The binder covers a mostly helical surface on a bacterial Nif3-like dinuclear metal center hexameric protein, where hydrophobic side chains lie among charged ones and short loops border the helices.

The target sequence is: MSNVQQLLEQYVKAVRFPDVSGFEILELLDIRSSLALRESELDEAQQAQLEEADSLFLHHIPLLYERISTLGPLSELRRRAAVPCSHWWWYLEKLVLREPIKG

The binder is a nanobody, which starts as: QVQLQESGGGVVGPGGSLRLACAFSGRTSGIFVMAWFRQTPGEERDFVAAINWSGSRTSYGDFVEGRFTITRDNAKNTVNLQMNFLKPEDTADYYCAARVIRRISRLSTYWGQGTQVTVSS

Predicted complex (target, then binder):
């Protein structure tokens, strides 16, 4: 099994069972960022799985935001992890509030 | 890399107290968040508590019910778990974990080897 298939399976599982701690949600966000770096390695079926999982992620944003916020302000988390602005899954507070993501 | 070593486990009666310590060493400047998990045989690890990089934010699993306190001692490079009012269902292996900044938008997770807590009636 390729490393990217493993990451995709981990992401799919995590978005299906999102009721976990903020510590564990950090792993979800990190996995999604790893998939973005390797998106060109996905075949059509894998890309469709990713898109479906992203839709489920978006459905759970209020829960994910609540839990990750127990670690601190999300803007501080992004700064410390040096998260690119293109990684929209790290911008939960803006997605909840429907604010623009700024670089 | 980061190395984690737990200590302080043991046997205690119901209602007793234990204090676990997690010593962290190696490339520790990148530690982003630390946590305690616990595991009984045949089950997945359960979240116990987490503390952020500054110590300003903590969180706990629901079963903790105010009985445990996580703290961080940056001078000693330890994260501690004070466990009070222990119950037999708290019997488990307790694992320290750290998420560490590895590179841009990447975090690595390190685990200790665990320390056994046994609460015997």
């Amino acid at each position: 099994m390729s490393n990217v298939q493993q990451l995709l399976e981990q992401y799919v599982k995590a978005v299906r069972f999102p009721d976990v701690s903020g510590f564990e949600i950090l792993e979800l966000l990190d996995i999604r960022s790893s998939l973005a770096l390797r998106e060109s390695e996905l075949d059509e079926a894998q890309q469709a799985q990713l898109e479906e999982a992203d839709s489920l992620f978006l459905h759970h944003i209020p829960l994910l935001y609540e839990r990750i916020s127990t670690l601190g302000p999300l803007s501080e988390l992004r700064r410390r992890a040096a998260v690119p602005c293109s990684h929209w899954w790290w911008y939960l507070e803006k997605l909840v509030l429907r604010e623009p993501i700024k670089g | 890399q980061v190395q984690l070593q737990e200590s302080g486990g043991g046997v205690v009666g119901p209602g007793g107290s234990l204090r676990l310590a997690c010593a962290f060493s190696g490339r520790t400047s990148g530690i982003f968040v630390m946590a305690w998990f616990r595991q009984t045989p045949g089950e997945e690890r359960d979240f116990v508590a987490a503390i952020n990089w500054s110590g300003s934010r903590t969180s706990y699993g629901d079963f903790v019910e105010g009985r445990f306190t996580i703290t961080r001692d940056n001078a000693k490079n330890t994260v501690n778990l004070q466990m009070n009012f222990l119950k037999p269902e708290d019997t488990a292996d307790y694992y320290c974990a750290a998420r560490v900044i590895r590179r841009i938008s990447r975090l690595s997770t390190y685990w200790g080897q665990g320390t056994q807590v046994t609460v015997s009636s």

Numbering runs sequentially along each chain and follows no antibody scheme. All structures and outcomes here come from computation, not from an assay. Every edit is made in the binder and compared with the running best, initially the starting design.

The first step is Arg99Tyr. This CDR3 arginine lies against target Phe23, Leu26 and Glu27, hydrogen-bonds to the Phe23 backbone and forms a salt bridge with Glu27. The variant is predicted to bind far worse and is discarded. No reliable binding pose emerges, perhaps because a rigid, neutral ring cannot replace a flexible side chain ending in a positive charge.

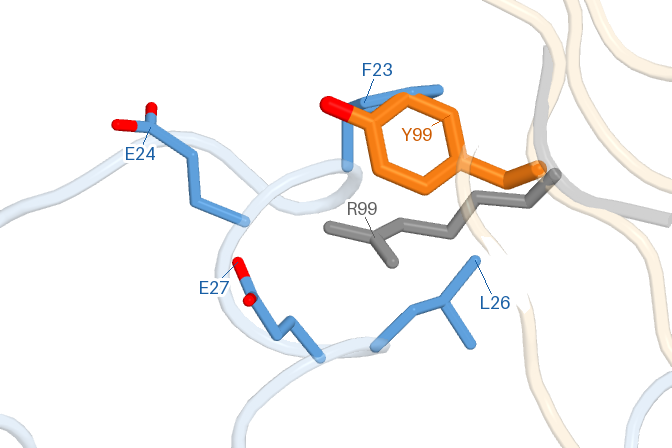
Arg99Tyr is overlaid on the earlier pose near target Phe23, Leu26 and Glu27, with the old side chain gray, the new one orange and target residues blue. Only one of the repeated predictions is pictured each time, with dashes for its possible hydrogen bonds; a bond that most other predictions lack is treated as absent in the text.

Next come Val33Leu in CDR1 and Trp53Phe in CDR2. The valine touches target Phe23, and the tryptophan rests on Leu77 and Arg80. The pair is computed to be unfavorable and is dropped. The leucine adds target Leu71, but the phenylalanine finds no lasting partner, and binder Asn52 loses its hydrogen bond to the Leu71 backbone. The smaller ring may fall short, though either edit could be responsible.

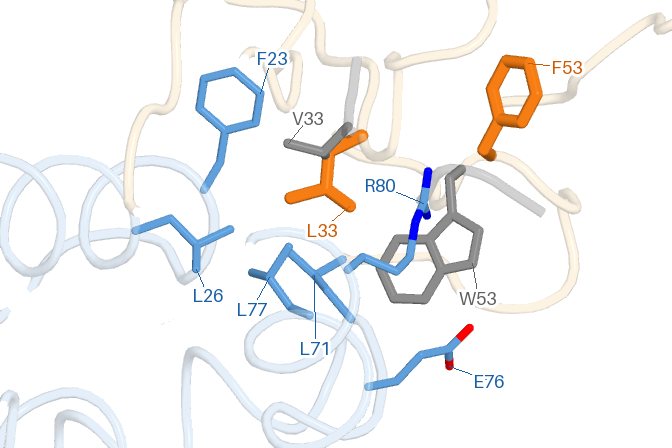
Val33Leu and Trp53Phe are shown with target Phe23, Leu71, Leu77 and Arg80.

Ala98Val enlarges a CDR3 residue that only grazes target Phe23. The result is expected to be a weaker binder and is set aside. Valine sits just as far from the target, and the contacts do not explain the decline.

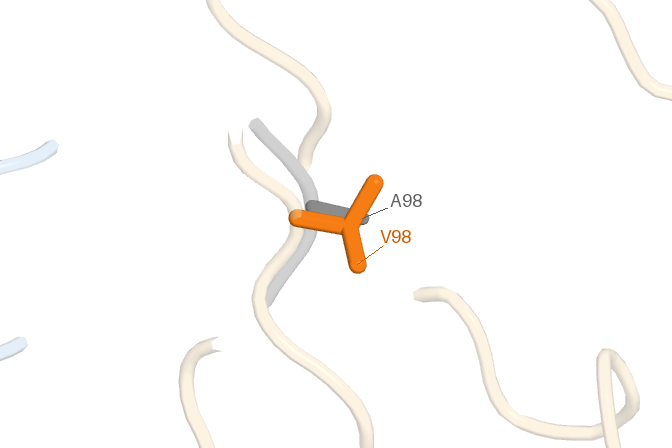
Ala98Val is shown, with no target residue near enough to draw.

Ala97Ile and Leu107Asn alter both ends of CDR3. The alanine meets target Phe23, while the leucine's backbone hydrogen-bonds to Asp30. Together they are predicted to diminish binding sharply, and neither is kept. The complex cannot be placed with confidence, so crowding of Phe23 by isoleucine is only one possible cause.

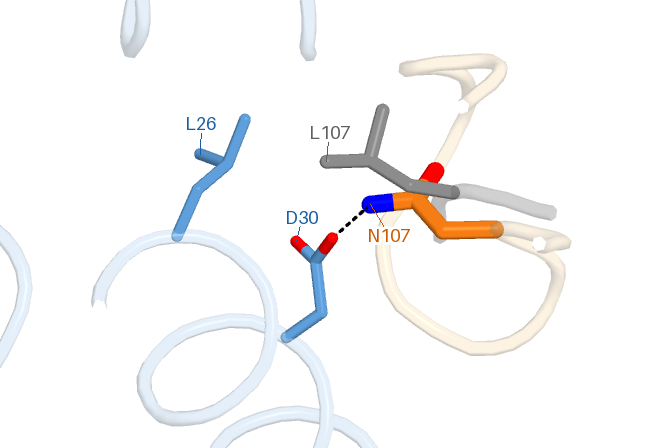
Leu107Asn is shown with target Leu26 and Asp30.

Ser105Tyr changes a CDR3 residue whose backbone hydrogen-bonds to that of target Ala81. The edit is computed to be unfavorable, and serine stays. Tyrosine keeps the bond and reaches target Leu37, Val83, Pro84 and His87, but binder Phe32 loses Arg80 and Trp53 loses Leu77. Accommodating the ring seems to cost packing elsewhere.

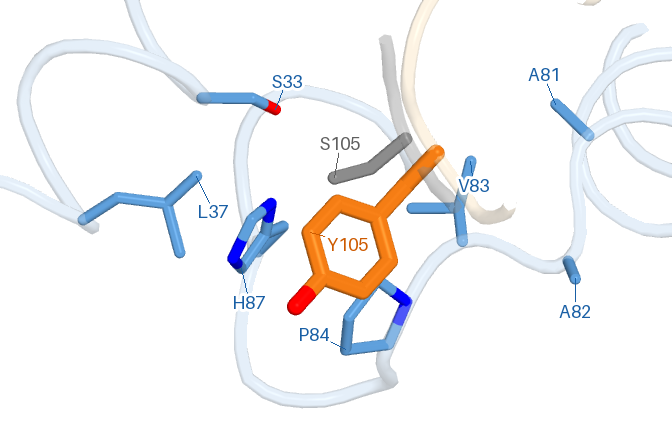
Ser105Tyr is shown with target Leu37, Ala81, Val83, Pro84 and His87.

The following step combines Ile104Arg, at a residue touching target Ala82, with Ser105Asn at the same backbone link to Ala81. This design is predicted to bind worse and is not retained. Asparagine preserves the link and meets target Pro84, while arginine has no stable contact. Lost nonpolar packing may contribute, but the edits cannot be separated.

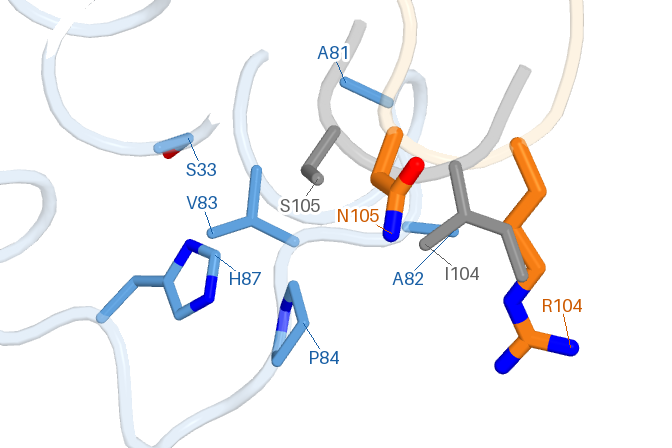
Ile104Arg and Ser105Asn are shown with target Ala81, Ala82 and Pro84.

Ala35Leu lengthens a CDR1 side chain that sits against target Phe23. A much weaker binder is expected, so alanine remains. The variant has no dependable pose, which suggests that leucine fills space the target's ring needs.

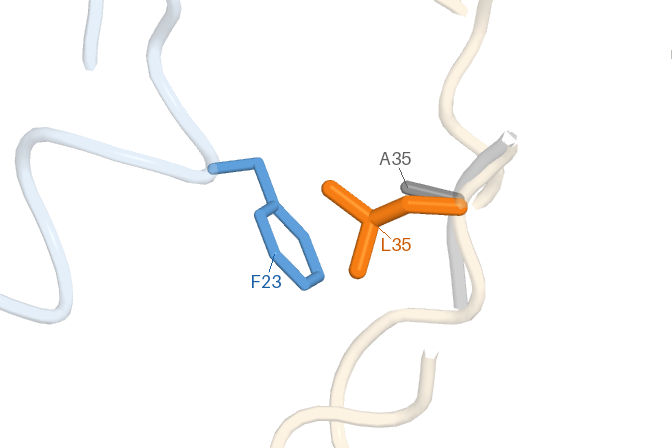
Ala35Leu is overlaid on the earlier pose beside target Phe23.

Ser105Gly removes the side chain at the backbone link to target Ala81. It is predicted to boost binding greatly and becomes the running best. The hydrogen bond survives, and binder Arg106 now also presses against target Ser34. Glycine probably lets the loop settle closer, or adopt backbone angles that are awkward for other residues.

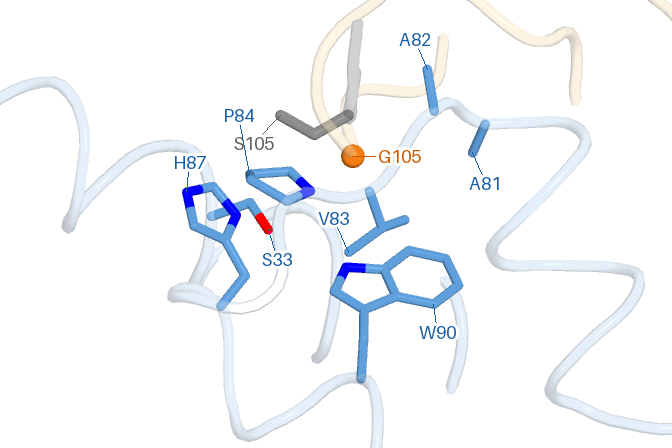
Ser105Gly is shown with target Ala81, Ala82, Val83 and Pro84.

Ala97Asn and Leu107Ser follow. The alanine touches target Phe23, and in the running best the leucine lies on Leu26, Asp30 and Trp90. The combination is computed to be strongly unfavorable and is abandoned. Asparagine still meets Phe23, while serine trades the leucine's packing for a further hydrogen bond to Asp30. Both edits put polar groups beside hydrophobic surface, a plausible shared cost.

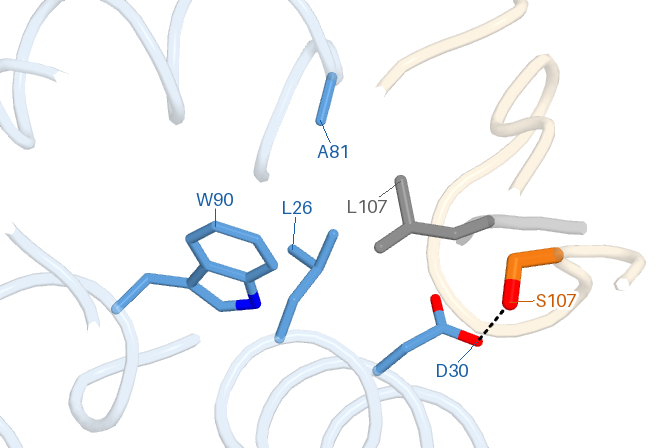
Leu107Ser is shown with target Leu26, Asp30 and Trp90.

Ser29Gly, at a CDR1 residue that brushes target Arg80, is paired with Gly105Glu at the link to Ala81. The variant is predicted to bind much worse, leaving the running best unchanged. Neither new residue holds a contact, and binder Ile104 slips off target Pro84. Glutamate may displace the loop, though the edit at 29 could also matter.

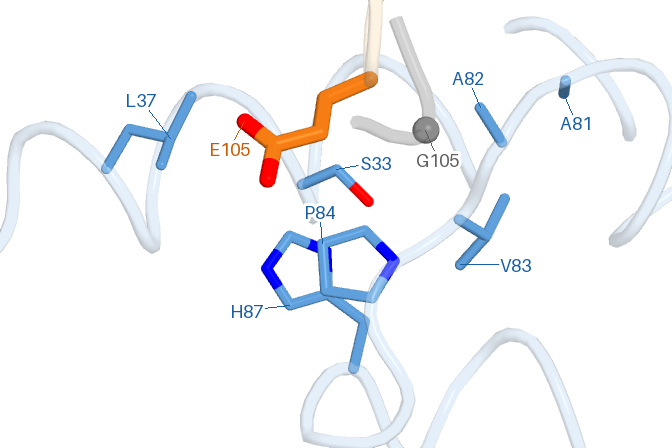
Gly105Glu is shown with target Ala81, Ala82 and Pro84.

Gly105Thr places a branched side chain, alone, at that link to target Ala81. The edit is predicted to diminish binding greatly and is rejected. Threonine touches target Pro84, but the backbone bond disappears, along with the salt bridges from binder Arg99 to Glu27 and from Arg106 to Asp30. Although Arg99 pairs with Asp30 instead, branching so near the backbone appears to unsettle the loop.

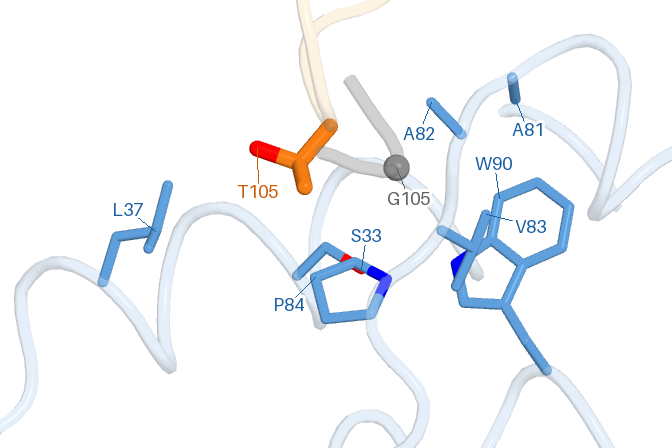
Gly105Thr is shown with target Ala81, Val83 and Pro84.

Ile104Leu and Gly105Pro change neighbors that contact target Pro84 and Ala81, respectively. This pair is expected to be a far weaker binder and is dropped. Leucine moves to target Val83, and proline to Ser33 and Leu37. Proline has no amide hydrogen and restricts the backbone, which could explain the missing Ala81 bond, although the leucine's share is unknown.

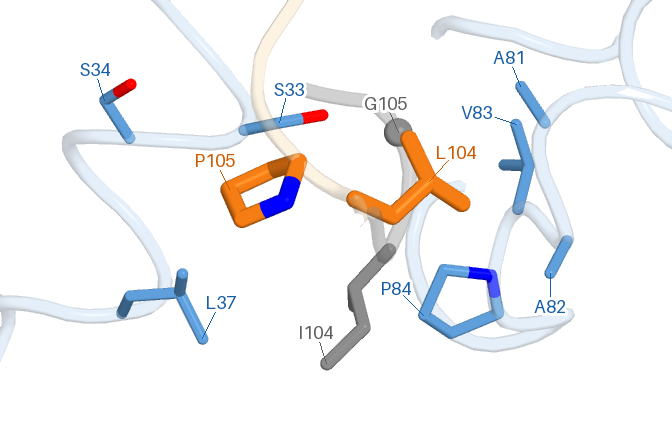
Ile104Leu and Gly105Pro are shown with target Ser33, Leu37, Ala81 and Val83.

Ile101Arg replaces a CDR3 side chain resting on target Arg80 and Ala81. The computed effect is unfavorable, so isoleucine stays. The new arginine retains only Ala81, perhaps because like charges repel and it fits poorly along the nonpolar stem of Arg80.

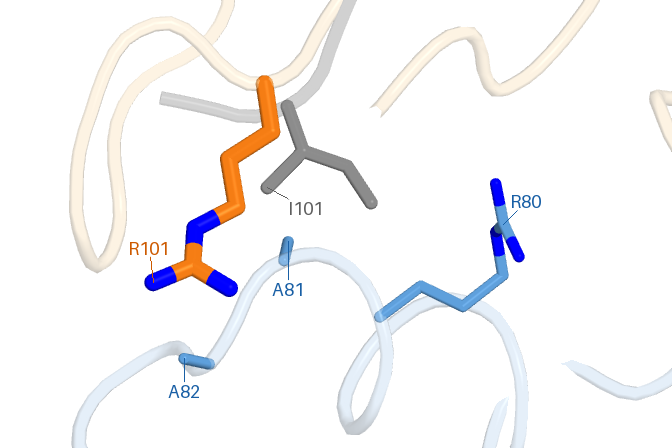
Ile101Arg is shown with target Arg80 and Ala81.

Trp53Glu and Ile101Glu introduce acids at two residues that flank target Arg80 and also touch Leu77 and Ala81, respectively. The design is predicted to bind far worse and is discarded. Both glutamates form salt bridges with Arg80, but their contacts with Leu77 and Ala81 vanish, and binder Arg99 loses its bonds to Phe23 and Glu27. Charge pairing apparently does not repay the lost packing and the cost of stripping water from the acids.

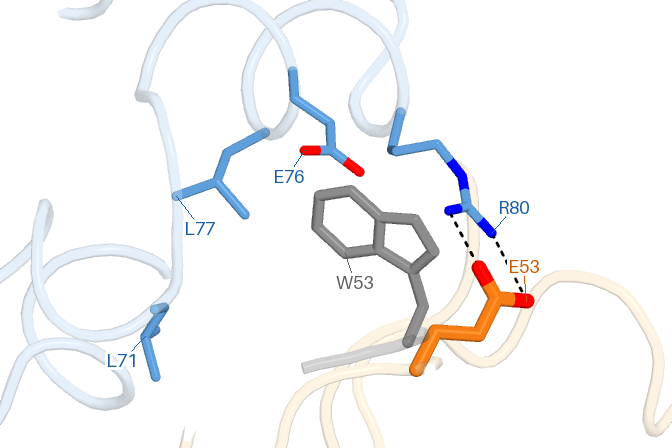
Trp53Glu is shown with target Leu77 and Arg80.

Arg103Gly trims a CDR3 residue that scarcely reaches target Ala81. It is computed to be favorable and joins the running best. Glycine is equally peripheral, and binder Ile101 even loses Ala81, so the contacts do not account for the gain. Relief of loop strain is one possibility.

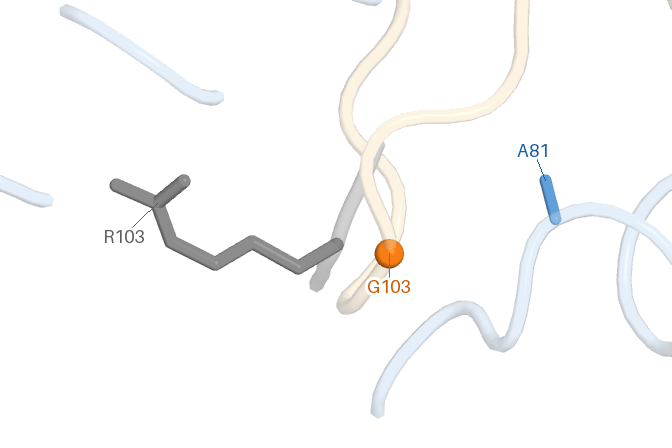
Arg103Gly is shown with target Ala81.

Arg57Gln changes a CDR2 residue lying on target Leu71 and Gly72, while Ile104Pro changes one on Pro84. The result is expected to be a stronger binder, and both edits are carried forward. Each keeps its partners, while binder Arg102 gains a salt bridge to Asp30, Ile101 regains Ala81 and the Ser29 backbone bonds to Arg80. Proline may steady the loop, but neither edit can be credited alone.

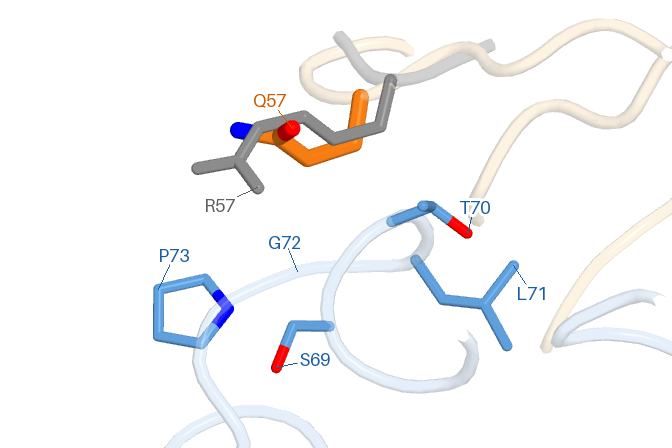
Arg57Gln is shown with target Leu71 and Gly72.

Ala97Ser and Leu107Asn revisit the alanine against target Phe23 and the leucine that touches Leu26 and bonds through its backbone to Asp30. They are predicted to diminish binding markedly and are not kept. Serine still meets Phe23, and asparagine bonds to Asp30 but leaves Leu26. Polar replacements again seem ill suited, though these positions have only changed together.

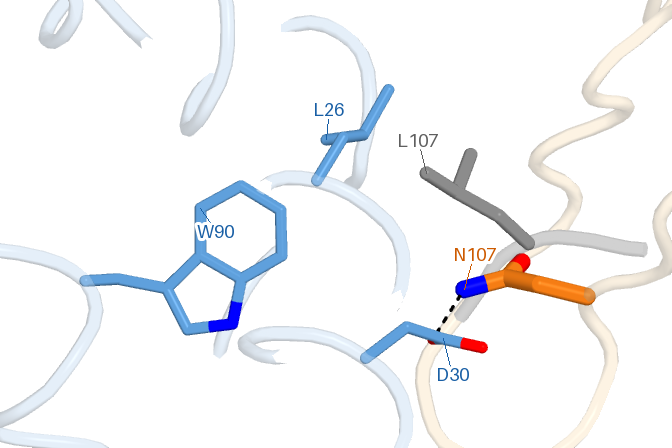
Leu107Asn is shown with target Leu26, Asp30 and Trp90.

Phe32Ser removes a CDR1 ring nestled among target Leu26, Leu77, Arg80 and Ala81. The variant is predicted to bind worse, and phenylalanine is retained. Serine hydrogen-bonds to Arg80, but binder Trp53 and Ile101 no longer press on that residue. The ring probably both fills a hollow and supports the surrounding packing.

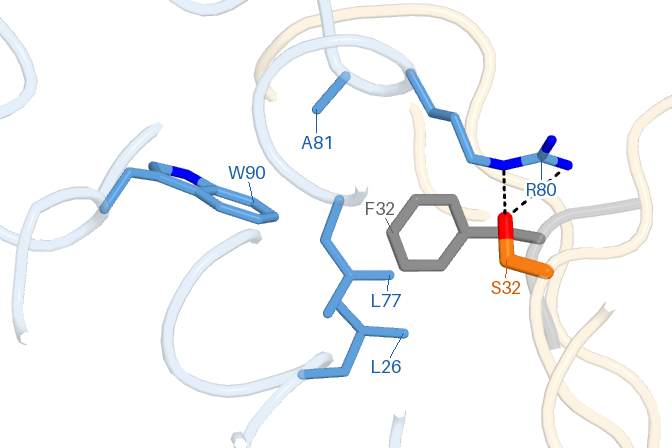
Phe32Ser is shown with target Leu26, Leu77, Arg80 and Ala81.

Gly30Ala adds a methyl group to a CDR1 residue at the fringe of target Arg80. Predicted binding is essentially unchanged, and the running best stands. Alanine is just as marginal a contact, suggesting that the methyl has little to act on.

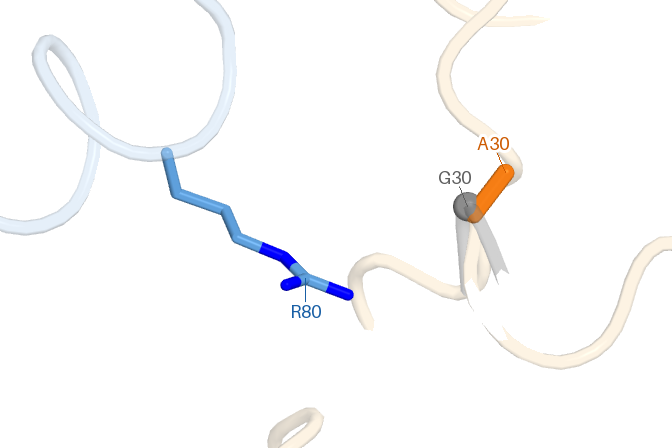
Gly30Ala is shown with target Arg80.

The best design overall carries Arg57Gln, Arg103Gly, Ile104Pro and Ser105Gly. It has a confidently modelled interface and is predicted to bind far better than the start.

Its sequence is: QVQLQESGGGVVGPGGSLRLACAFSGRTSGIFVMAWFRQTPGEERDFVAAINWSGSQTSYGDFVEGRFTITRDNAKNTVNLQMNFLKPEDTADYYCAARVIRGPGRLSTYWGQGTQVTVSS

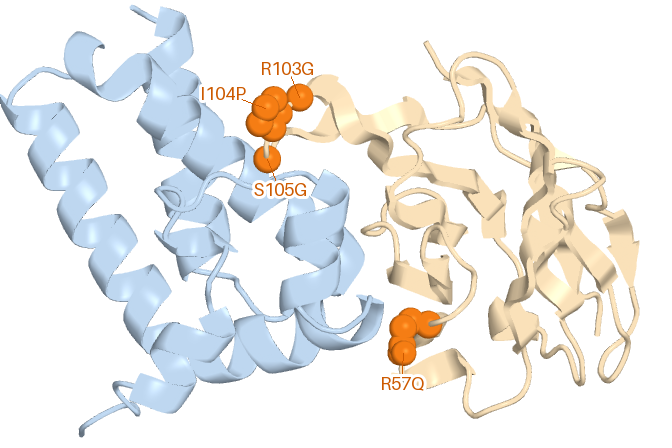
The final complex is shown with the target pale blue, the binder pale orange and the side chains that differ from the start as orange spheres.

Against this target, the predictions favor room for its Phe23, which lies among binder Val33, Ala35, Phe37 and Ala97, with a small residue at 35. They favor arginine at binder position 99, facing target Glu27, and the best design sets Arg102 and Arg106 against Asp30. Around target Leu26, Leu77 and Arg80, they favor the hydrophobic bulk of binder Phe32, Trp53, Ile101 and Leu107. Beside target Ala81, they favor glycine at binder position 105, which bonds backbone to backbone and follows Gly103 and Pro104 in the best loop. The changes to avoid are added bulk at binder positions 35 or 105 and trades of nonpolar packing for polar contacts, even when a new hydrogen bond or salt bridge forms.